Designing a minibinder against ureidoglycolate dehydrogenase

The target is ureidoglycolate dehydrogenase from Planococcaceae, possibly a single domain of it. Its site spans helices and loops, with nonpolar side chains set among largely acidic neighbours.

Target sequence: MATLKIKSEQLEQLIAECLVESGISLEHASIVADVLAFADKRGVKSHGIMRLQHYIDRIQKGGINKDARITIEAVNDVIVKVDGDNGLGHAVAKIAMNEAISISKEKGIGVSIASNSSHSGALGYYADQAAREGVIGITFAQADALVAPYGARSAFLGANPLAVGIPHEDRPIVLDMSTSHVAFGKVMIEKERGNKIPMDWGLDEHGVPTDDPAKVKALQPMGGAKGYGLAILVDVLSGILSGGQFGKHIKPMYGDLKENRGLGQFFLAINPEFFVGQEYFLGMMKQFVEELHACEPAPGHTKVYVPGERSIENQMKAKVEGIEIEEDMYEFLTGKKRVNNNTACK

Starting binder, 93 residues: MEDEMDELEKKFTWFKSKELRDLFKSPDADEEKKKRINRELAVIIKAIASGDKNLKLLILDIKRIIKDYKLNKKVKKALKKLLKFLEEELKKE

Backbone model:
């Protein structure tokens, strides 16, 4: 497939233009563009620009409220509720994390619980957002029921990602991972290539591990019972705690595009200043990272990485060389035919 | 804010002043609609005043606002003048 390179600022502008053309406010469109470009320049293409068509389709069909009015209600000094008004999850999440961060700067800890939301892209964005503000950010989001509970035969839980951002000098530590062993999209890629997959990725229709991507009916949790336990936590904190749904009751991303998904999101910000102080915290983080990097690599490894380091390396390459996107995607962004005629043009 | 409006007036001489200020003073909308329209307009004015050169995006957003809101006659006329000005500036690029 033919590709081209584009500067991050140019990509963000083109994304925002498409969203405003679809009826999204400039403010929300700018947030979504920032989140999508973040994913692409950090090498998380599954949550970058390739998702834009889906969001536009949902907006056009009514599954995302283009006129969303996101509101914030204080529960007490440390907890806020954010009503996403069924808007774009990126805008809801950005605002909700900002609220948690702001509270943590005043009170030491801030919790923001969002409801009536939608897919929010790469959770690492919001974790990074908190870390750049000097606080620890923790967030969870719900996903389609594609993962079997450990010991179960069929899918019930989502990939249920979690992300943590930790302040460190001028480079945040960002953990952003699903609780499934792999993404479903990676199974589909190997299927298309005609390759076998590792036995710990998926289960067939009988709940048996399989190396045949065509037979996969459910994903396996990472580390078996460990990922399963984390996936439960995600549904509890993001779904149940927000008044939303869990497991198989979550409306699928690629299901009825006319329906609001009603997703829940959880955000926690922890301010080190209220514990050991910011200076001490950053000093110990520096020592911690230096000692991790000083560990002798095992055979087959060139260095010991800290979470987020490879993503930042990708971002630095993207800053110099631009972001690689498919030519078809560039035509979509710059030509209105694909945005407005996708289903009609076949 | 008023400071952003003053900078805009200095920068774009045909945007003197009362027509543009009228964008914020008298929409015929109910109270919630007024707040929403004023927030949308403030975002645009702030972007213009700050020297944001993404003219195409601003043009698209003004068109969306005109389409999505029932604006009073003065506000709509002012927005159409701004739109035409920005469209002419975009052609120079």
């Amino acid at each position: 497939m033919a590709t081209l390179k584009i500067k991050s600022e140019q990509l963000e502008q083109l994304i925002a233009e498409c969203l405003v053309e679809s009826g999204i406010s400039l403010e929300h469109a700018s947030i979504v563009a920032d989140v999508l470009a973040f994913a692409d320049k950090r090498g998380v293409k599954s949550h970058g620009i390739m998702r834009l068509q889906h969001y536009i389709d949902r907006i056009q069909k009514g599954g995302i409220n283009k006129d969303a009015r996101i509101t914030i209600e204080a529960v007490n000094d440390v907890i806020v509720k954010v009503d996403g008004d069924n808007g774009l999850g990126h805008a809801v999440a950005k605002i909700a994390m900002n609220e948690a961060i702001s509270i943590s700067k005043e009170k030491g800890i801030g919790v923001s619980i969002a409801s009536n939301s939608s897919h929010s892209g790469a959770l690492g964005y919001y974790a990074d957002q908190a870390a750049r503000e000097g606080v620890i950010g923790i967030t969870f989001a719900q996903a389609d029921a594609l993962v079997a509970p450990y010991g179960a035969r069929s899918a019930f839980l989502g990939a249920n990602p979690l992300a943590v951002g930790i302040p460190h000098e001028d480079r945040p530590i960002v953990l952003d991972m699903s609780t499934s062993h792999v993404a479903f999209g990676k199974v589909m890629i190997e299927k298309e290539r005609g390759n076998k997959i590792p036995m710990d990725w998926g289960l067939d229709e009988h709940g048996v591990p399989t190396d045949d991507p065509a037979k996969v009916k459910a994903l396996q949790p990472m580390g078996g019972a460990k990922g399963y336990g984390l996936a439960i936590l995600v549904d509890v904190l993001s779904g149940i705690l927000s008044g939303g749904q869990f497991g198989k009751h979550i409306k699928p991303m690629y299901g009825d595009l006319k329906e609001n998904r009603g997703l829940g999101q959880f955000f926690l910000a922890i301010n080190p200043e209220f514990f050991v102080g910011q200076e001490y915290f950053l000093g110990m983080m520096k020592q911690f990272v230096e000692e991790l990097h000083a560990c002798e690599p095992a055979p087959g490894h060139t260095k010991v990485y800290v979470p987020g380091e490879r993503s930042i390396e990708n971002q630095m390459k993207a800053k110099v060389e631009g972001i690689e996107i498919e030519e078809d995607m560039y035509e979509f962004l710059t030509g209105k035919k694909r945005v407005n005629n996708n289903t009609a043009c076949k | 804010m008023e400071d952003e409006m003053d900078e805009l007036e200095k920068k774009f001489t045909w945007f003197k002043s009362k027509e543009l200020r009228d964008l914020f003073k008298s929409p015929d909308a109910d109270e919630e609609k007024k707040k929403r329209i004023n927030r949308e307009l403030a975002v645009i004015i702030k972007a213009i005043a700050s020297g944001d050169k993404n003219l195409k995006l601003l043009i698209l957003d003004i068109k969306r606002i005109i389409k999505d809101y029932k604006l009073n006659k003065k506000v709509k006329k002012a927005l159409k003048k701004l739109l035409k000005f920005l469209e002419e500036e975009l052609k120079k690029e």

All structures and binding effects here are computed predictions, not experimental findings. Every edit is made to the binder, and each mutant is built from and compared with the incumbent, the best design so far.

Do R36K and K56Q make the binder–target association less stable?

Prediction: Yes, much less stable. In the incumbent, helix 2 residue R36 forms a salt bridge and a backbone hydrogen bond with target D67, while K56 on helix 3 pairs with target E17. The mutant has no reliable placement. Lysine offers fewer hydrogen bonds than arginine and glutamine is uncharged, so either edit could contribute.

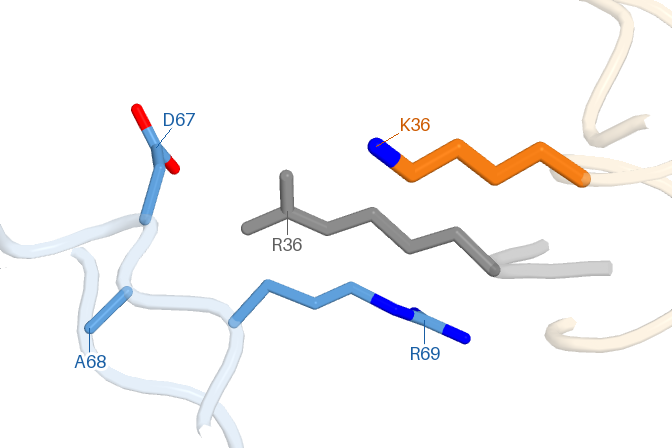
R36K overlaid on the earlier pose near target D67, A68 and R69, with the old side chain gray, the new orange and the target residues blue. Here and below, any dashes link polar atoms that lie close in one sampled model; the text counts only contacts that most of the models share.

Would you estimate that R36H with R64N improves, impairs or maintains binding?

Prediction: Likely impairs it severely. Binder R64 reaches from helix 3 across target V20, G23, I24 and S25, hydrogen-bonding to the I24 backbone. The new contacts are uncertain, but asparagine is probably too short for that job. Its effect cannot be separated from that of R36H.

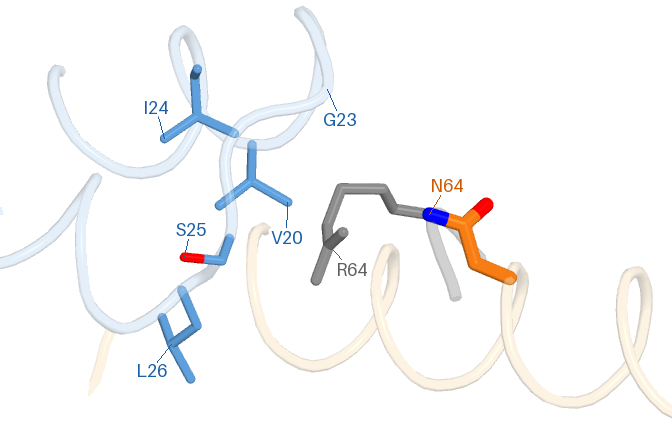
R64N overlaid on the earlier pose near target V20, G23, I24 and S25.

Gain, loss or no change from R39K, N54G and L60W?

Prediction: A large loss. Binder R39 pairs with target E27, loop residue N54 rests against target Q13, and L60 lies along target E17 and E21. No dependable arrangement emerges for the mutant. Tryptophan's bulk, glycine's flexibility and lysine's shorter reach are all possible causes.

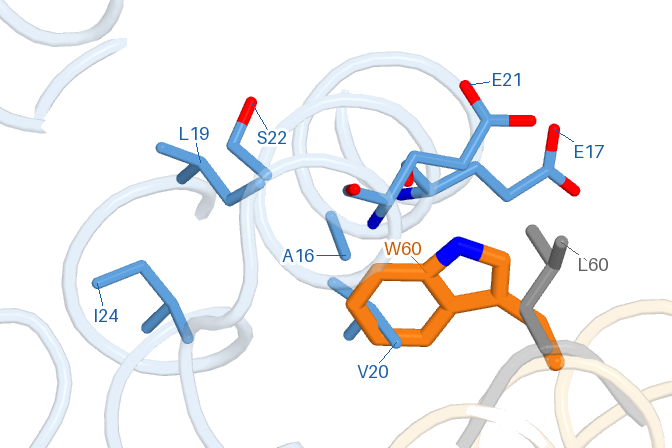
L60W overlaid on the earlier pose near target E17, V20 and E21.

Do R36E and R64D improve binding to the target?

Prediction: No, they make it far worse, and the binder's position becomes unclear. Glutamate at 36 could repel target D67, the former salt-bridge partner, and aspartate's side chain at 64 cannot donate a hydrogen bond to the target I24 backbone.

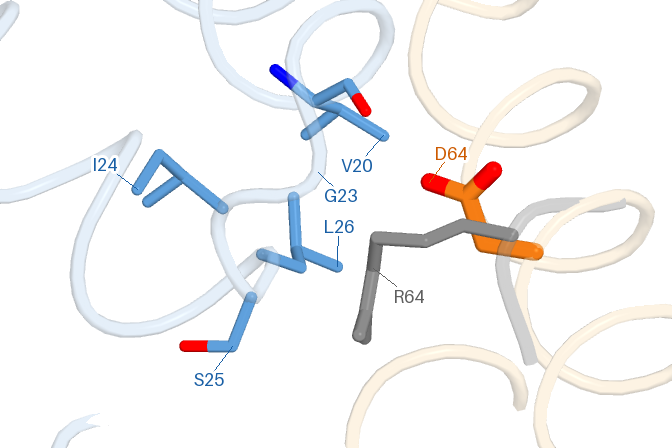
R64D overlaid on the earlier pose near target V20, G23, I24 and S25.

If the incumbent acquires D6E and V43F, which direction would binding move?

Prediction: Upward, most likely, and both edits are carried forward. Binder V43 on helix 2 touches target L26, whereas F43 reaches both L26 and E27, although binder L57 loses contact with target V20. Position 6 on helix 1 makes no consistent contact before or after. The ring's wider coverage is the likelier explanation, though the edits are not tested separately.

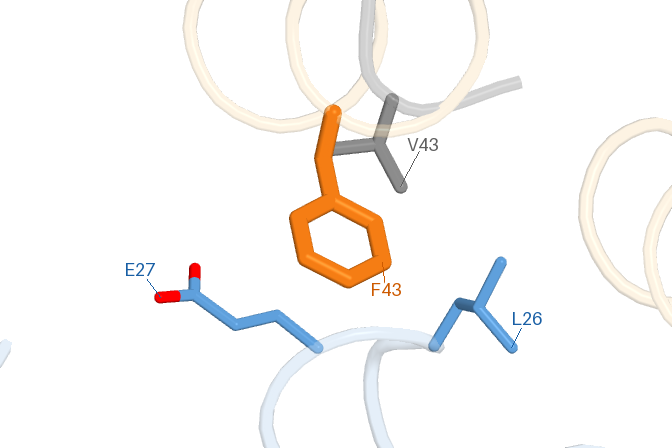
V43F beside target L26 and E27.

Statement: R39L with F43M would impair recognition of the target. True?

Prediction: True, recognition would be greatly impaired. Leucine cannot keep the salt bridge to target E27, and flexible methionine replaces the ring lying over target L26 and E27. Disturbing both neighbouring contacts may be too much, but there is no trustworthy mutant complex to inspect.

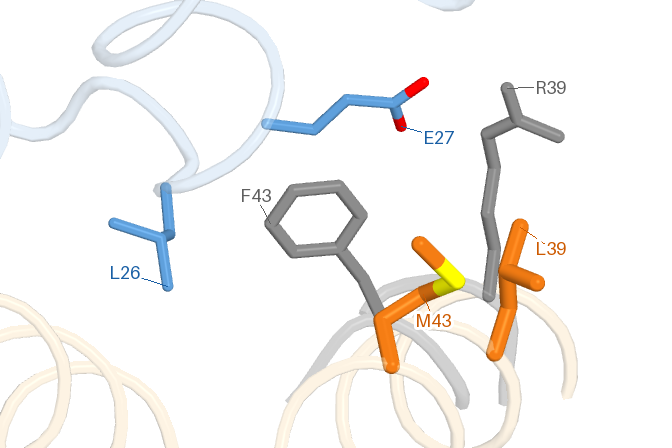
F43M and R39L overlaid on the earlier pose near target L26 and E27.

Do R39H and D68L make the association less stable?

Prediction: Yes, it becomes less stable. Binder position 39 trades its salt bridge with target E27 for a hydrogen bond. Binder D68 only grazes target G23 and K66, while L68 sits against target D67. A nonpolar group beside that carboxylate may be costly, though the contacts do not settle which edit matters.

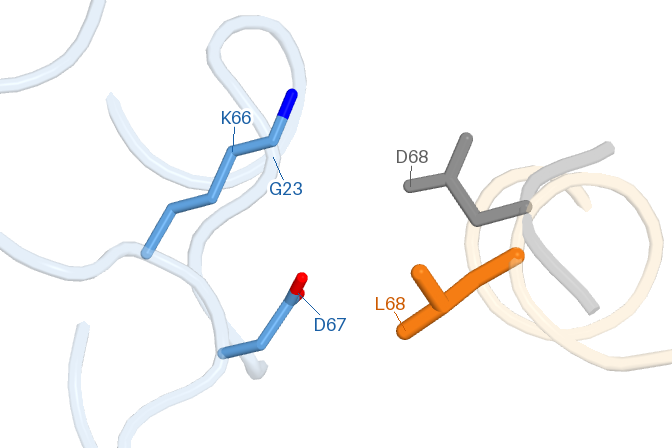
D68L beside target G23, K66 and D67.

Is K35E with D61I likely to improve, impair or maintain binding?

Prediction: Likely to impair it greatly. Binder D61 on helix 3 touches target L26 and hydrogen-bonds to its backbone, a bond isoleucine's side chain cannot make. Binder K35 lies near the similarly charged target R69, so reversing its charge looks helpful on paper. That casts suspicion on D61I, although the mutant's contacts are unresolved.

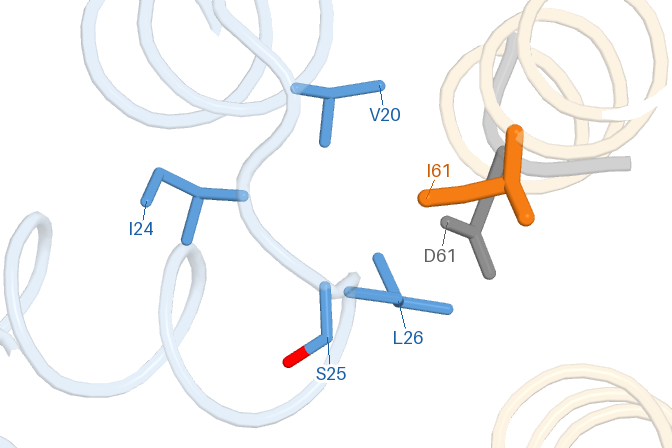
D61I beside target V20, I24, S25 and L26.

Gain, loss or no change from E32D, F43V and L60A?

Prediction: A large loss. Binder E32 pairs with target R69, F43 covers target L26 and E27, and L60 meets target E17. All three side chains shrink, which may leave too little contact to hold a well-defined complex.

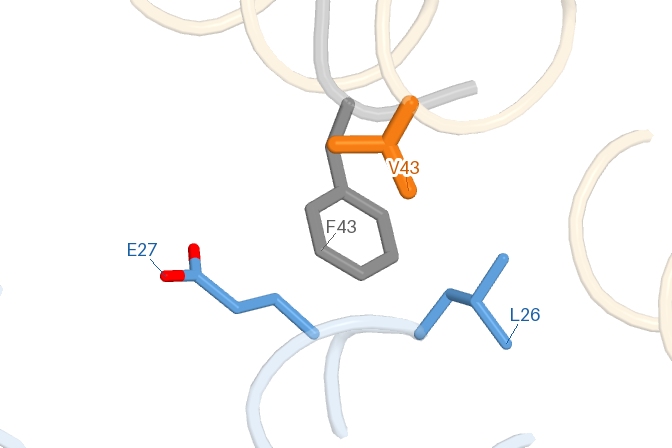
F43V beside target L26 and E27.

Do E32D, E40S and R64K improve binding to the target?

Prediction: No, they make it much worse, with no convincing docked arrangement. Binder E40 only brushes target S25, so the likelier costs are a shorter reach from position 32 to target R69 and the change at 64. Lysine keeps the charge there but lacks arginine's flat guanidinium group, which may suit the target backbone around I24.

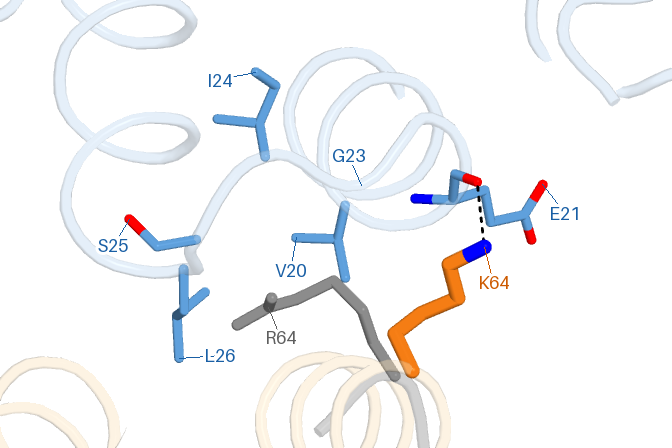
R64K beside target V20, G23, I24 and S25.

Suppose the incumbent acquires E40R and L57V: which way would binding move?

Prediction: Sharply downward, most likely. Binder L57 on helix 3 nestles against target A16, E17 and L26. Valine is shorter and less suited to a helix, while arginine adds bulk and reverses the charge near target S25. With the mutant's geometry uncertain, either could be responsible.

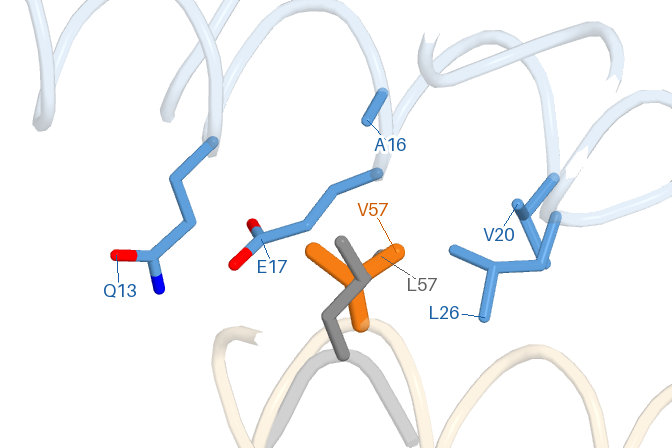
L57V beside target A16, E17, V20 and L26.

Statement: E40S with F43L would impair recognition of the target. True?

Prediction: True, and by a wide margin. Leucine may cover target L26 and E27 less well than the ring does, and serine may weaken binder helix 2 near target S25. The mutant cannot be placed reliably, so both ideas remain tentative.

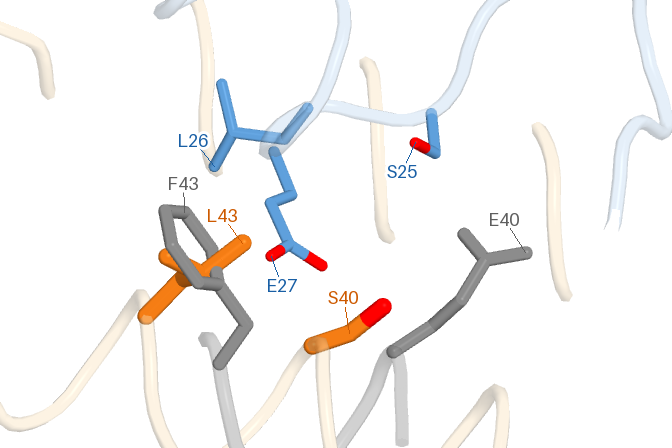
F43L and E40S overlaid on the earlier pose near target S25, L26 and E27.

Do W14E, R36H and E40Q make the association less stable?

Prediction: No, it becomes more stable, and all three edits join the incumbent. Binder R36 by now only skims target D67 and R69, whereas H36 rests against both and hydrogen-bonds to D67. Q40 settles against target S25, and binder Y69 gains packing and a hydrogen bond with target D67. Position 14 has no lasting contact in either form. A closer polar fit plausibly explains the gain, without singling out one edit. It also suggests that R64N was the main liability in the earlier mutant carrying R36H.

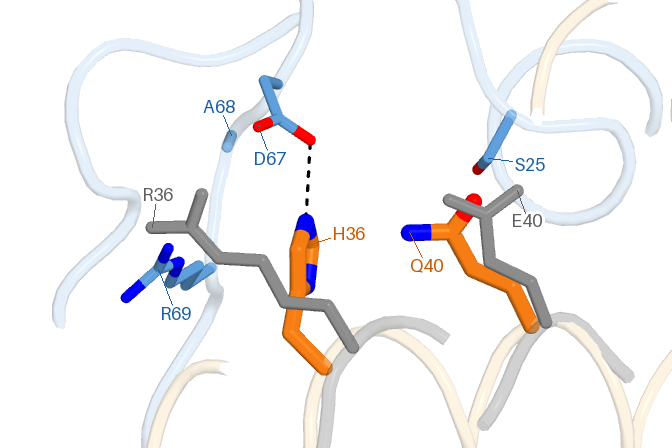
R36H and E40Q beside target S25, D67, A68 and R69.

Would you expect K33D with F43I to improve, impair or maintain binding?

Prediction: Likely maintains it, and the incumbent stays. Binder K33 hardly reaches target R69, but D33 forms a salt bridge with it. I43 keeps target E27 and loses L26, while binder Q40 and L57 lose contact with target S25 and Q13, respectively. The new charge pair may offset the lost packing.

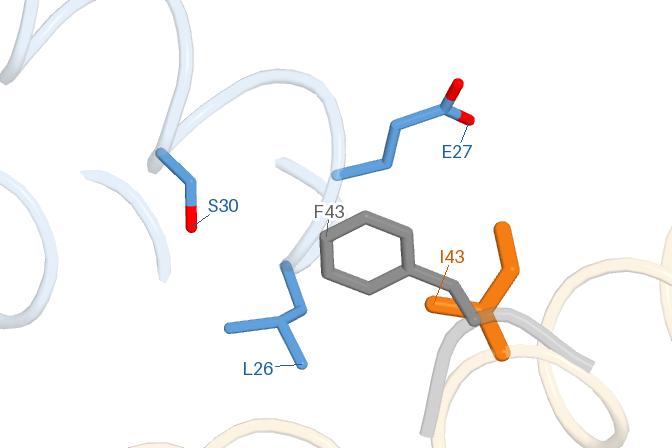
F43I beside target L26, E27 and S30.

Gain, loss or no change from R39H and N54T?

Prediction: Gain, and both edits are kept. H39 replaces the salt bridge to target E27 with a hydrogen bond, and T54 touches and hydrogen-bonds to target Q13 just as asparagine does. These contacts do not explain the improvement. Since R39H also appears in the weaker D68L mutant, its companion edits or the changed background probably matter.

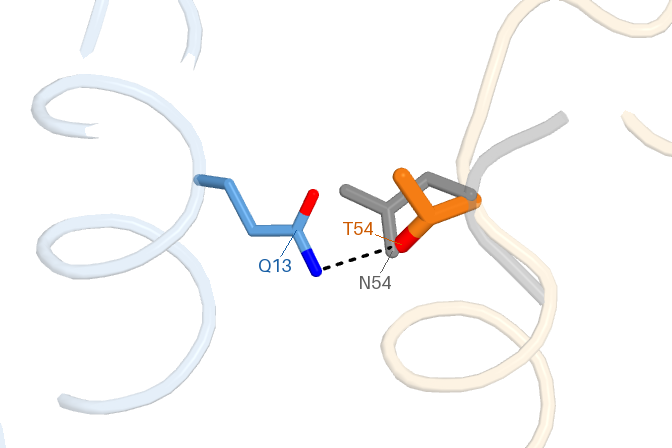
N54T beside target Q13.

This mutant is the best design overall. It carries D6E, W14E, R36H, R39H, E40Q, V43F and N54T, has a confidently modelled interface, and is predicted to bind far better than the start.

Final sequence: MEDEMEELEKKFTEFKSKELRDLFKSPDADEEKKKHINHQLAFIIKAIASGDKTLKLLILDIKRIIKDYKLNKKVKKALKKLLKFLEEELKKE

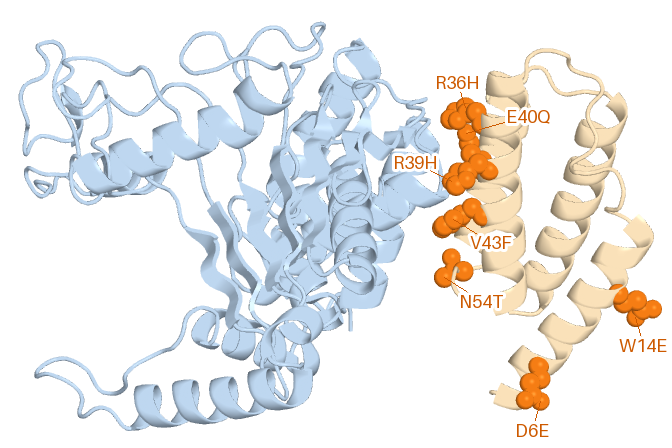
The whole final complex, with the target pale blue, the binder pale orange and side chains that differ from the start as orange spheres.

The predictions favor a nonpolar centre, with binder F43 and L57 against target L26 and binder L60 along target E17 and E21. They also favor keeping binder D61 and R64, which hydrogen-bond to the target backbone, and K56, which pairs with target E17. Around that centre, they favor hydrogen-bonding or neutral polar side chains: H36 and Y69 at target D67, H39 at target E27, Q40 at target S25 and T54 at target Q13.

The predictions argue against replacing binder R64, even with lysine, shrinking L57 or L60, placing an acid at 36, or making 61 or 68 nonpolar. No mutant that gives up F43 comes out ahead, although one with isoleucine holds level. Because every mutant combines edits, these preferences for individual positions remain inferences.